# Reshaping a nanobody against ThiS

The starting design was a 122-residue nanobody, modelled against the strands and C-terminal tail of the thiamine biosynthesis protein ThiS from Desulfovibrionales. Every structure and outcome here is a prediction, with no experiment behind it.

Target sequence: MRIEVQCFATLASHTPQGGSMDVVEGTTIEKLIEMLNIDKNEVRLVFVNGKNQADWSFRIHPGDRIGIFPPVGGG

Starting nanobody: QVQLQESGGGLVQAGGSLRLSCAVSGSVGSIVLMDWYRQAPGKQRELVASLDDLGSAIYADSVKGRFTITRDNAKNTVYLQMNSLKPEDTAVYYCHALFLLDPDALRFESYWGQGTQVTVSS

In silico complex, binder last:
């Protein structure tokens, strides 16, 4: 299934080329973070379709828009 | 135009308490994260406490159990209750807010306050 992914700030280099990727049906947020080679301790927020999703066992659906944010640092 | 204004800083004896406030004026979207950072002279700015829009709080290890971050959504204000203060807590404290400007485009913007000085004497 096709999803859109944007990683922000210090995680920006983990964004898939073209801002989208294919994942298998039933992929969770936690699995997606792993697939992107992101240490989950470097993730502060995950947005699904513009809403903060605190349950990272949430199963991603076709066409979902995922935003991944690290902790925001000073200047 | 968004502005963040910190208040509540000052001079306090070790073991004392202070409550910092950060009032947010203006609005360009929804606030999804409100944080407190601090910077001591000659040191890098460090995260102290962070509160998301679902009520999830995280704290630096050096302040756990002593500091509490809370938010009043009706006033668009975040607070930092600072108990059992130590001289090592002396720093300028900065408020930070992350806004979601456009949920469909996943557009975010950060805003910072100018800081409030906290000085803890021994």
């Amino acid at each position: 299934m096709r999803i859109e992914v944007q990683c922000f700030a210090t995680l920006a280099s983990h964004t898939p080329q073209g801002g989208s990727m294919d994942v298998v049906e039933g992929t969770t947020i936690e699995k997606l973070i792993e697939m992107l080679n992101i240490d989950k301790n470097e993730v502060r927020l995950v947005f699904v379709n513009g809403k903060n999703q605190a349950d990272w066992s949430f199963r991603i659906h076709p066409g979902d828009r995922i935003g991944i944010f690290p902790p925001v640092g000073g200047g | 135009q968004v502005q963040l204004q910190e208040s509540g800083g000052g001079l306090v004896q070790a073991g004392g308490s202070l409550r910092l406030s950060c009032a947010v004026s203006g609005s360009v979207g929804s606030i999804v994260l409100m944080d407190w950072y601090r910077q001591a002279p000659g040191k890098q700015r460090e995260l102290v406490a962070s509160l998301d829009d679902l009520g999830s709080a995280i704290y630096a290890d050096s302040v756990k159990g002593r500091f509490t971050i809370t938010r009043d959504n009706a006033k668009n204000t975040v607070y930092l209750q600072m108990n059992s203060l130590k001289p090592e807590d002396t720093a300028v404290y900065y408020c930070h807010a992350l806004f979601l400007l456009d949920p469909d485009a996943l557009r975010f913007e950060s805003y910072w306050g100018q800081g409030t000085q906290v000085t803890v004497s021994s």

Numbering runs sequentially along each chain, not by an antibody scheme. The binder's CDR1 rested on target Arg44, Leu45 and Phe47, while CDR2 made polar contacts with Arg44 and Asn52. CDR3 covered the target's aromatic patch of Phe8, Phe47 and Phe69 and reached Gly50 and Arg65. Framework residues Tyr37 and Trp112 met the target's tail around Val72 and Gly73.

## L33Y/D35T/D104N

Binder Leu33 lay against target Arg44 and Leu45, Asp35 had no consistent partner, and Asp104 held target Arg65 through a salt bridge and a backbone hydrogen bond. L33Y/D35T/D104N underperformed the start by a wide margin in silico. It could not be placed reliably on the target, leaving no contacts to show which mutation was responsible.

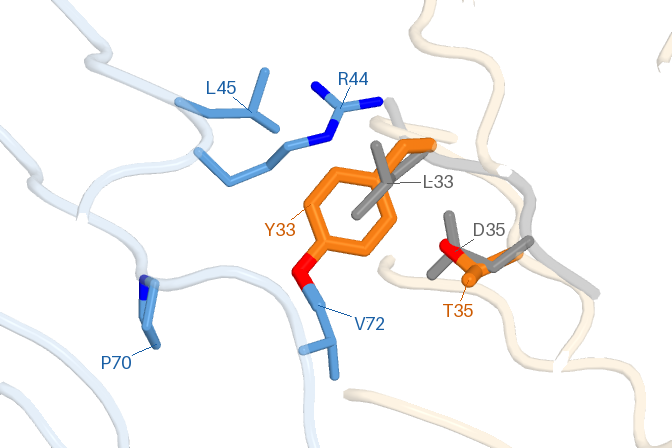
L33Y/D35T, with old side chains in gray, new ones in orange, and target Arg44, Leu45, Pro70 and Val72 in blue. Each close-up shows one of several predicted models, with close polar atoms joined by dashes; the discussion ignores those that don't recur across predictions.

## D52Y/F108L

Binder Asp52 formed a salt bridge with target Arg44, hydrogen-bonded to Asn52 and touched Leu45, while binder Phe108 covered the aromatic patch. In silico, D52Y/F108L badly underperformed the start. No convincing complex emerged. Losing either the charge pair or the ring's packing could explain it.

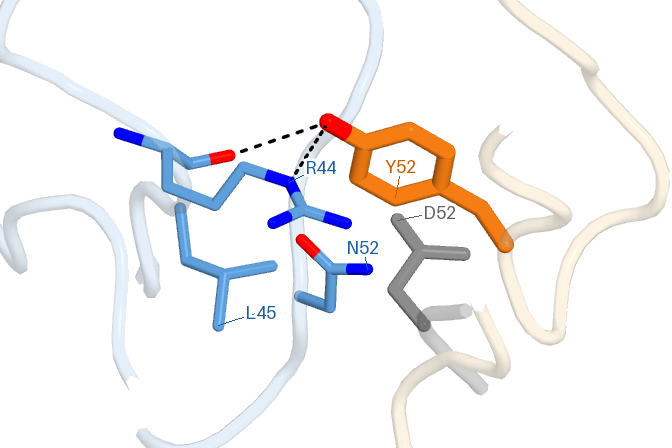
D52Y beside target Arg44, Leu45 and Asn52.

## S50D/D52I/D53P

These mutations replaced CDR2's polar cluster, where Ser50 bonded to target Arg44, Asp53 to target Asn52, and Asp52 to both. The candidate heavily underperformed the start in silico. Its position on ThiS was uncertain, plausibly because isoleucine cannot make aspartate's polar bonds and proline restricts the loop's backbone.

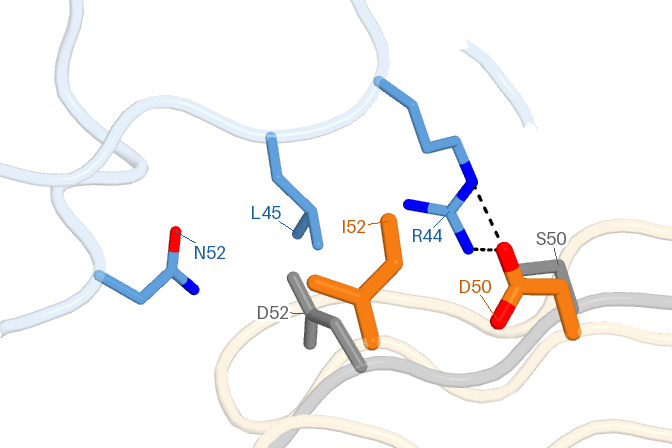
S50D/D52I near target Arg44, Leu45 and Asn52.

## L33F/L98Q

L33F enlarged the binder leucine resting on target Arg44 and Leu45, and L98Q made the one on target Phe69 polar. Together they underperformed the start severely in silico. The model gave no dependable placement, so crowding at 33 and lost hydrophobic contact at 98 both remain guesses.

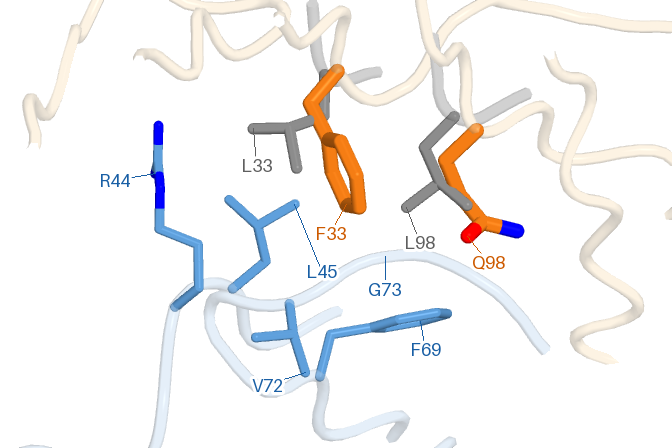
L33F/L98Q with target Arg44, Leu45, Phe69, Val72 and Gly73.

## L100W/P103T/L106Y

In CDR3, Leu100 and Pro103 sat against target Gly50, and Leu106 against target Arg65. L100W/P103T/L106Y underperformed the start in silico.

Trp100 added target Phe47, Thr103 hydrogen-bonded to Arg65, and Tyr106 touched Phe8, Arg65 and Gly67 while bonding to Arg65's backbone. However, binder Ser56 lost its backbone bond to target Arg44, and Asp104 lost its salt bridge. The larger rings may have shifted the overall fit.

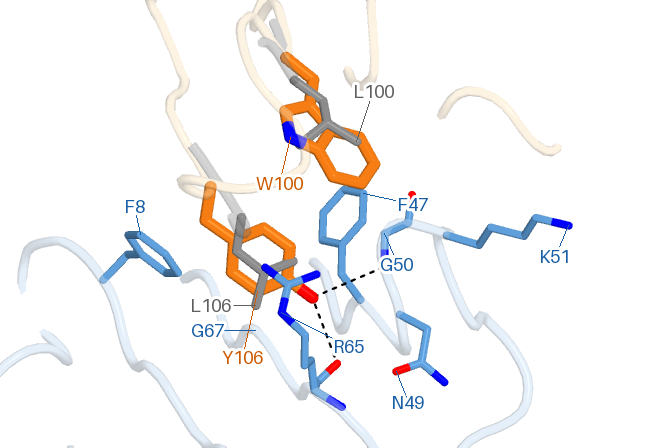
L100W/L106Y among target Phe8, Phe47, Gly50, Arg65 and Gly67.

## F108L

On its own, F108L removed the binder ring that lay on target Phe8, Phe47 and Phe69. This candidate outperformed the start in silico and became the best design so far.

Leu108 kept Phe47 and Phe69. Binder Leu54, Leu98 and Leu100 gained contacts with target Ala54, Val72 and Phe47, respectively, although Tyr37 stopped packing against Val72 and the backbone bonds from Ser50 and Ser56 to Arg44 disappeared. The smaller side chain probably let the surfaces settle differently. The result also points to D52Y as the likely problem in D52Y/F108L.

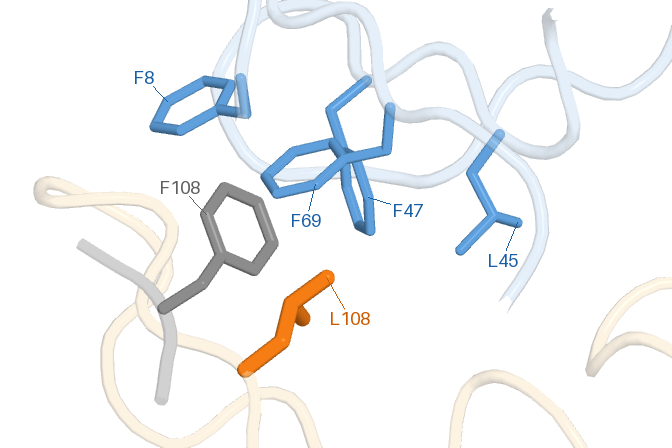
F108L facing target Phe8, Leu45, Phe47 and Phe69.

## L51I/L101V/A105I

Binder Leu51 only grazed target Arg44, Ala105 brushed target Phe8, and Leu101 made no lasting contact. Added to F108L, L51I/L101V/A105I outperformed it in silico, and all three mutations were carried forward.

The new residues were equally peripheral. Binder Tyr37 and Trp112 gained packing against target Gly73, while His96 lost target Val72 and Asp104 lost its salt bridge. Beta-branched side chains might have adjusted the loops, but the contacts offer no clear explanation.

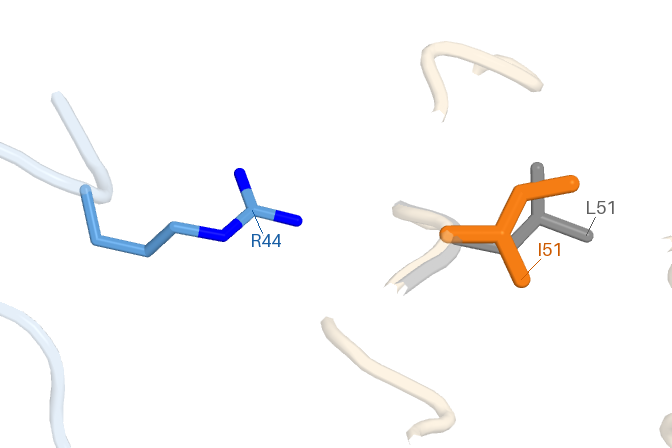
L51I near target Arg44.

## D53Y/P103A

Binder Asp53 hydrogen-bonded to target Asn52, and binder Pro103 leaned on target Gly50. With D53Y/P103A, the nanobody greatly underperformed the best design so far in silico. No reliable arrangement was found. The cause could have been the altered polar contact, a more flexible CDR3, or both.

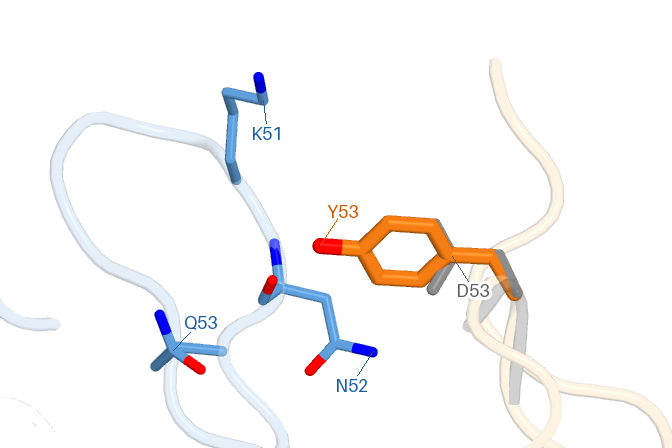
D53Y laid onto the earlier design's pose, beside target Lys51, Asn52 and Gln53.

## L54Y/S56A/L98F

On the binder, Leu54 touched target Asn52, Ser56 skimmed target Arg44 and Ala54, and Leu98 met target Val72. L54Y/S56A/L98F underperformed in silico and was dropped.

Tyr54 packed against Asn52 and Ala54 and bonded to Asn52's backbone, Phe98 added target Leu45, and binder His96 regained Val72. Yet framework Tyr37 and Trp112 both lost their packing against Gly73, suggesting that the added bulk came at the expense of the target's tail.

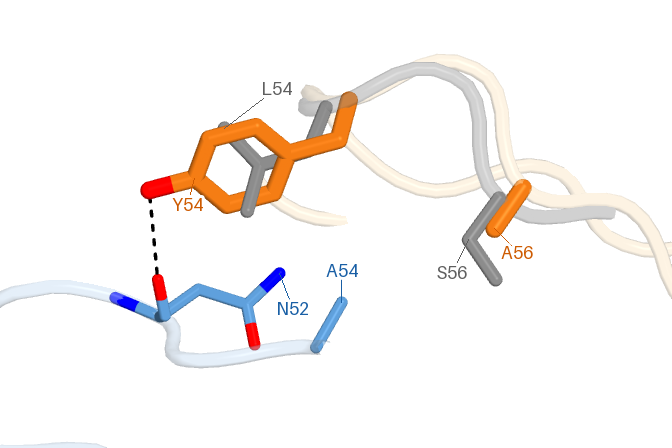
L54Y/S56A next to target Asn52 and Ala54.

## L106F

In the best design so far, binder Leu106 had moved from target Arg65 onto Phe8, Phe47 and Phe69. L106F offered those rings an aromatic partner. It underperformed sharply in silico.

Phe106 kept the patch and also reached target Arg65, Ile66 and Gly67. Touching more residues did not mean fitting better, perhaps because a broad, rigid ring suited the space poorly.

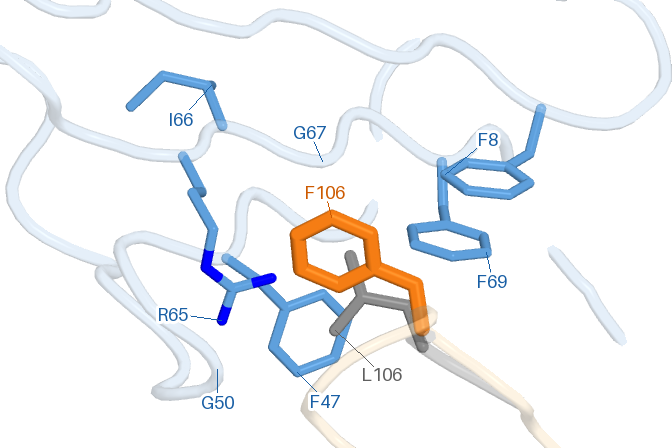
L106F amid target Phe8, Phe47, Arg65, Ile66, Gly67 and Phe69.

## I58F

Binder Ile58 lay along target Arg44, whose side chain has a nonpolar stem. In silico, I58F underperformed the best design so far. Phe58 had no stable contact with the target, so the ring apparently could not occupy isoleucine's place.

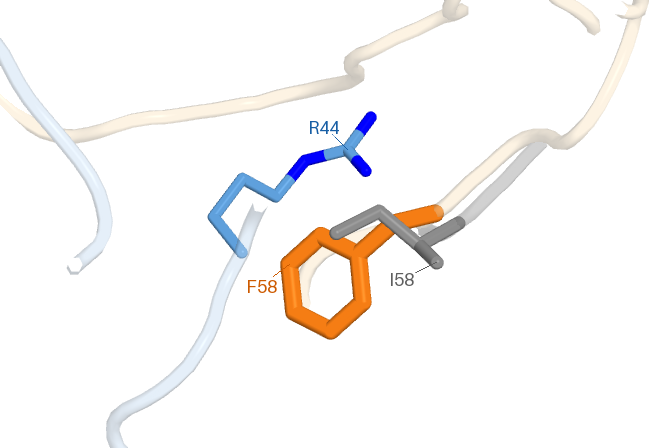
I58F alongside target Arg44.

## L106M

L106M swapped the binder leucine on the aromatic patch for a flexible, unbranched chain. It underperformed the best design so far by a large margin in silico. Met106 retained the patch and extended to target Ile66 and Gly67. Hydrophobicity alone seemed insufficient, hinting that leucine's shape mattered.

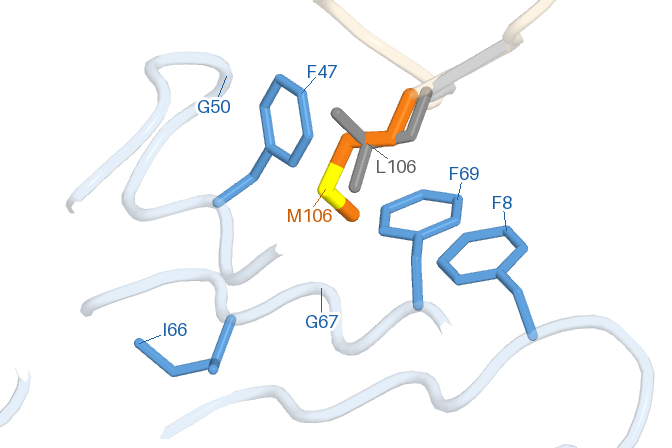
L106M with target Phe8, Phe47, Ile66, Gly67 and Phe69.

## I51L/L106F

This candidate restored leucine at binder position 51, at the fringe of target Arg44, and replaced Leu106 on the aromatic patch with phenylalanine. It substantially underperformed the best design so far in silico. Leu51 stayed marginal and Phe106 made the same contacts as before, consistent with L106F driving the loss.

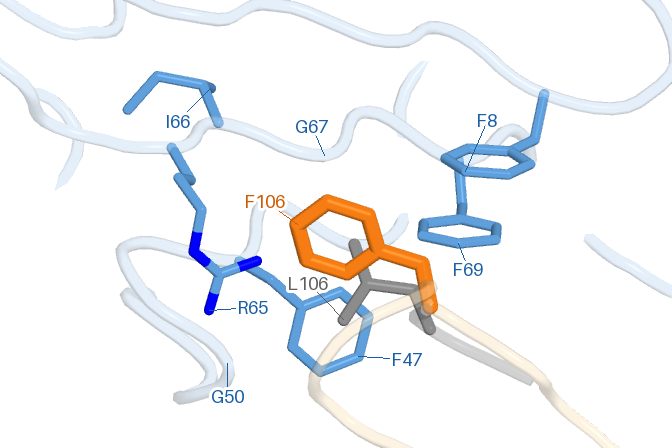
L106F in the I51L/L106F candidate, near target Phe8, Phe47, Arg65 and Phe69.

## V101L/I105A/L106M

Binder Val101 had no regular partner, Ile105 lightly touched target Phe8, and Leu106 occupied the patch. V101L/I105A/L106M badly underperformed the best design so far in silico.

The restored Leu101 and Ala105 remained peripheral. Met106 touched target Phe8, Ile66 and Gly67 but missed Phe47 and Phe69, while binder His96 regained target Val72. Given its result alone, L106M was the likeliest cause.

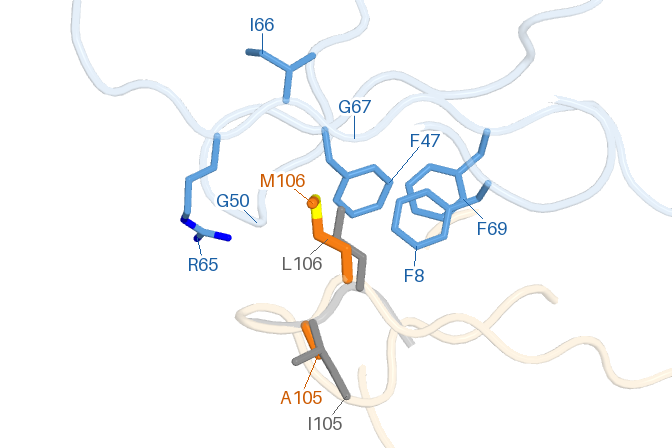
I105A/L106M around target Phe8, Phe47, Ile66, Gly67 and Phe69.

## I51A/L54M

In CDR2, Ile51 made only glancing contact with target Arg44, and Leu54 rested on target Asn52. I51A/L54M outperformed the best design so far in silico and took its place.

Ala51 still scarcely reached Arg44, whereas Met54 packed against target Ala54 instead of Asn52. Methionine's reach may have suited that loop, or alanine may have given CDR2 room. Neither mutation was tried alone.

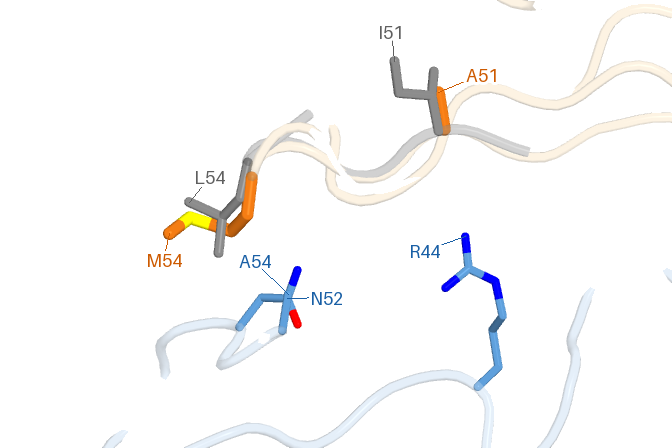
I51A/L54M beside target Arg44, Asn52 and Ala54.

## S50A

S50A removed the hydroxyl through which binder Ser50 hydrogen-bonded to target Arg44. Against the best design so far, it underperformed steeply in silico. Ala50 hardly touched the arginine, and with so little else changed, the missing bond is the probable reason.

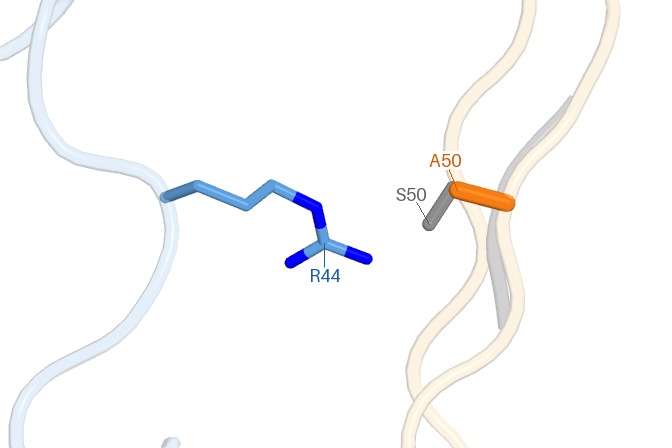
S50A next to target Arg44.

## L106R

L106R put a long, charged side chain where binder Leu106 met target Phe8, Phe47 and Phe69. In silico, it heavily underperformed the best design so far.

Arg106 merely brushed target Gln6, Phe8 and Arg65. Binder Pro103, Asp104 and Trp112 lost their respective contacts with target Gly50, Arg65 and Gly73, though Tyr37 and His96 picked up Gly74 and Val72. A positive charge probably suited neither the nonpolar patch nor the neighboring Arg65.

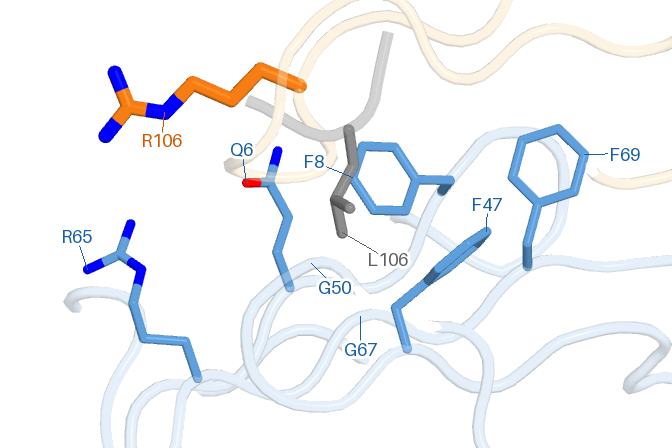
L106R near target Gln6, Phe8, Phe47, Arg65 and Phe69.

## L51A/L54M/L101V/A105I/F108L

The best design overall carried these five mutations and far outperformed the start in silico, with a confidently predicted interface.

Final nanobody: QVQLQESGGGLVQAGGSLRLSCAVSGSVGSIVLMDWYRQAPGKQRELVASADDMGSAIYADSVKGRFTITRDNAKNTVYLQMNSLKPEDTAVYYCHALFLVDPDILRLESYWGQGTQVTVSS

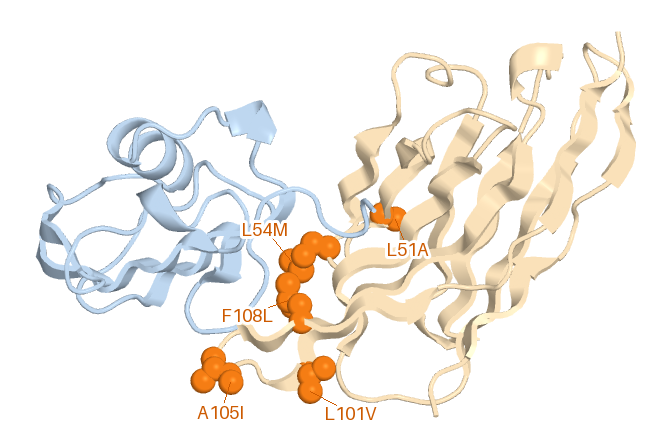
The final complex, with ThiS in pale blue, the nanobody in pale orange and the side chains that differ from the start as orange spheres.

## What ThiS wants from a binder

The predictions favor compact, branched hydrophobic side chains over target Phe8, Phe47 and Phe69. Leucine beat phenylalanine at binder position 108, and far surpassed phenylalanine, methionine and arginine at 106. Binder Val32 and Leu100 completed the cover on Phe47, with Pro103 on target Gly50 and the backbone bond between Asp104 and target Arg65 alongside.

Around target Arg44 and Asn52, they favor small polar groups: the hydroxyl of binder Ser50 and, on less direct evidence, Asp52 and Asp53. Binder Leu33 and Ile58 supplied aliphatic packing against Arg44, and Met54 reached target Ala54. Neither starting salt bridge survived, so hydrogen bonding and fit appear to matter more than charge pairing.

The target's Val72 and Gly73, held by binder Tyr37, His96, Leu98 and Trp112, also seem worth keeping covered. The main things to avoid are a positive charge on the aromatic patch, loss of the Ser50 hydroxyl, and added rings. Every candidate that introduced an aromatic residue underperformed in silico, even when it touched more of the target, though most carried other mutations too.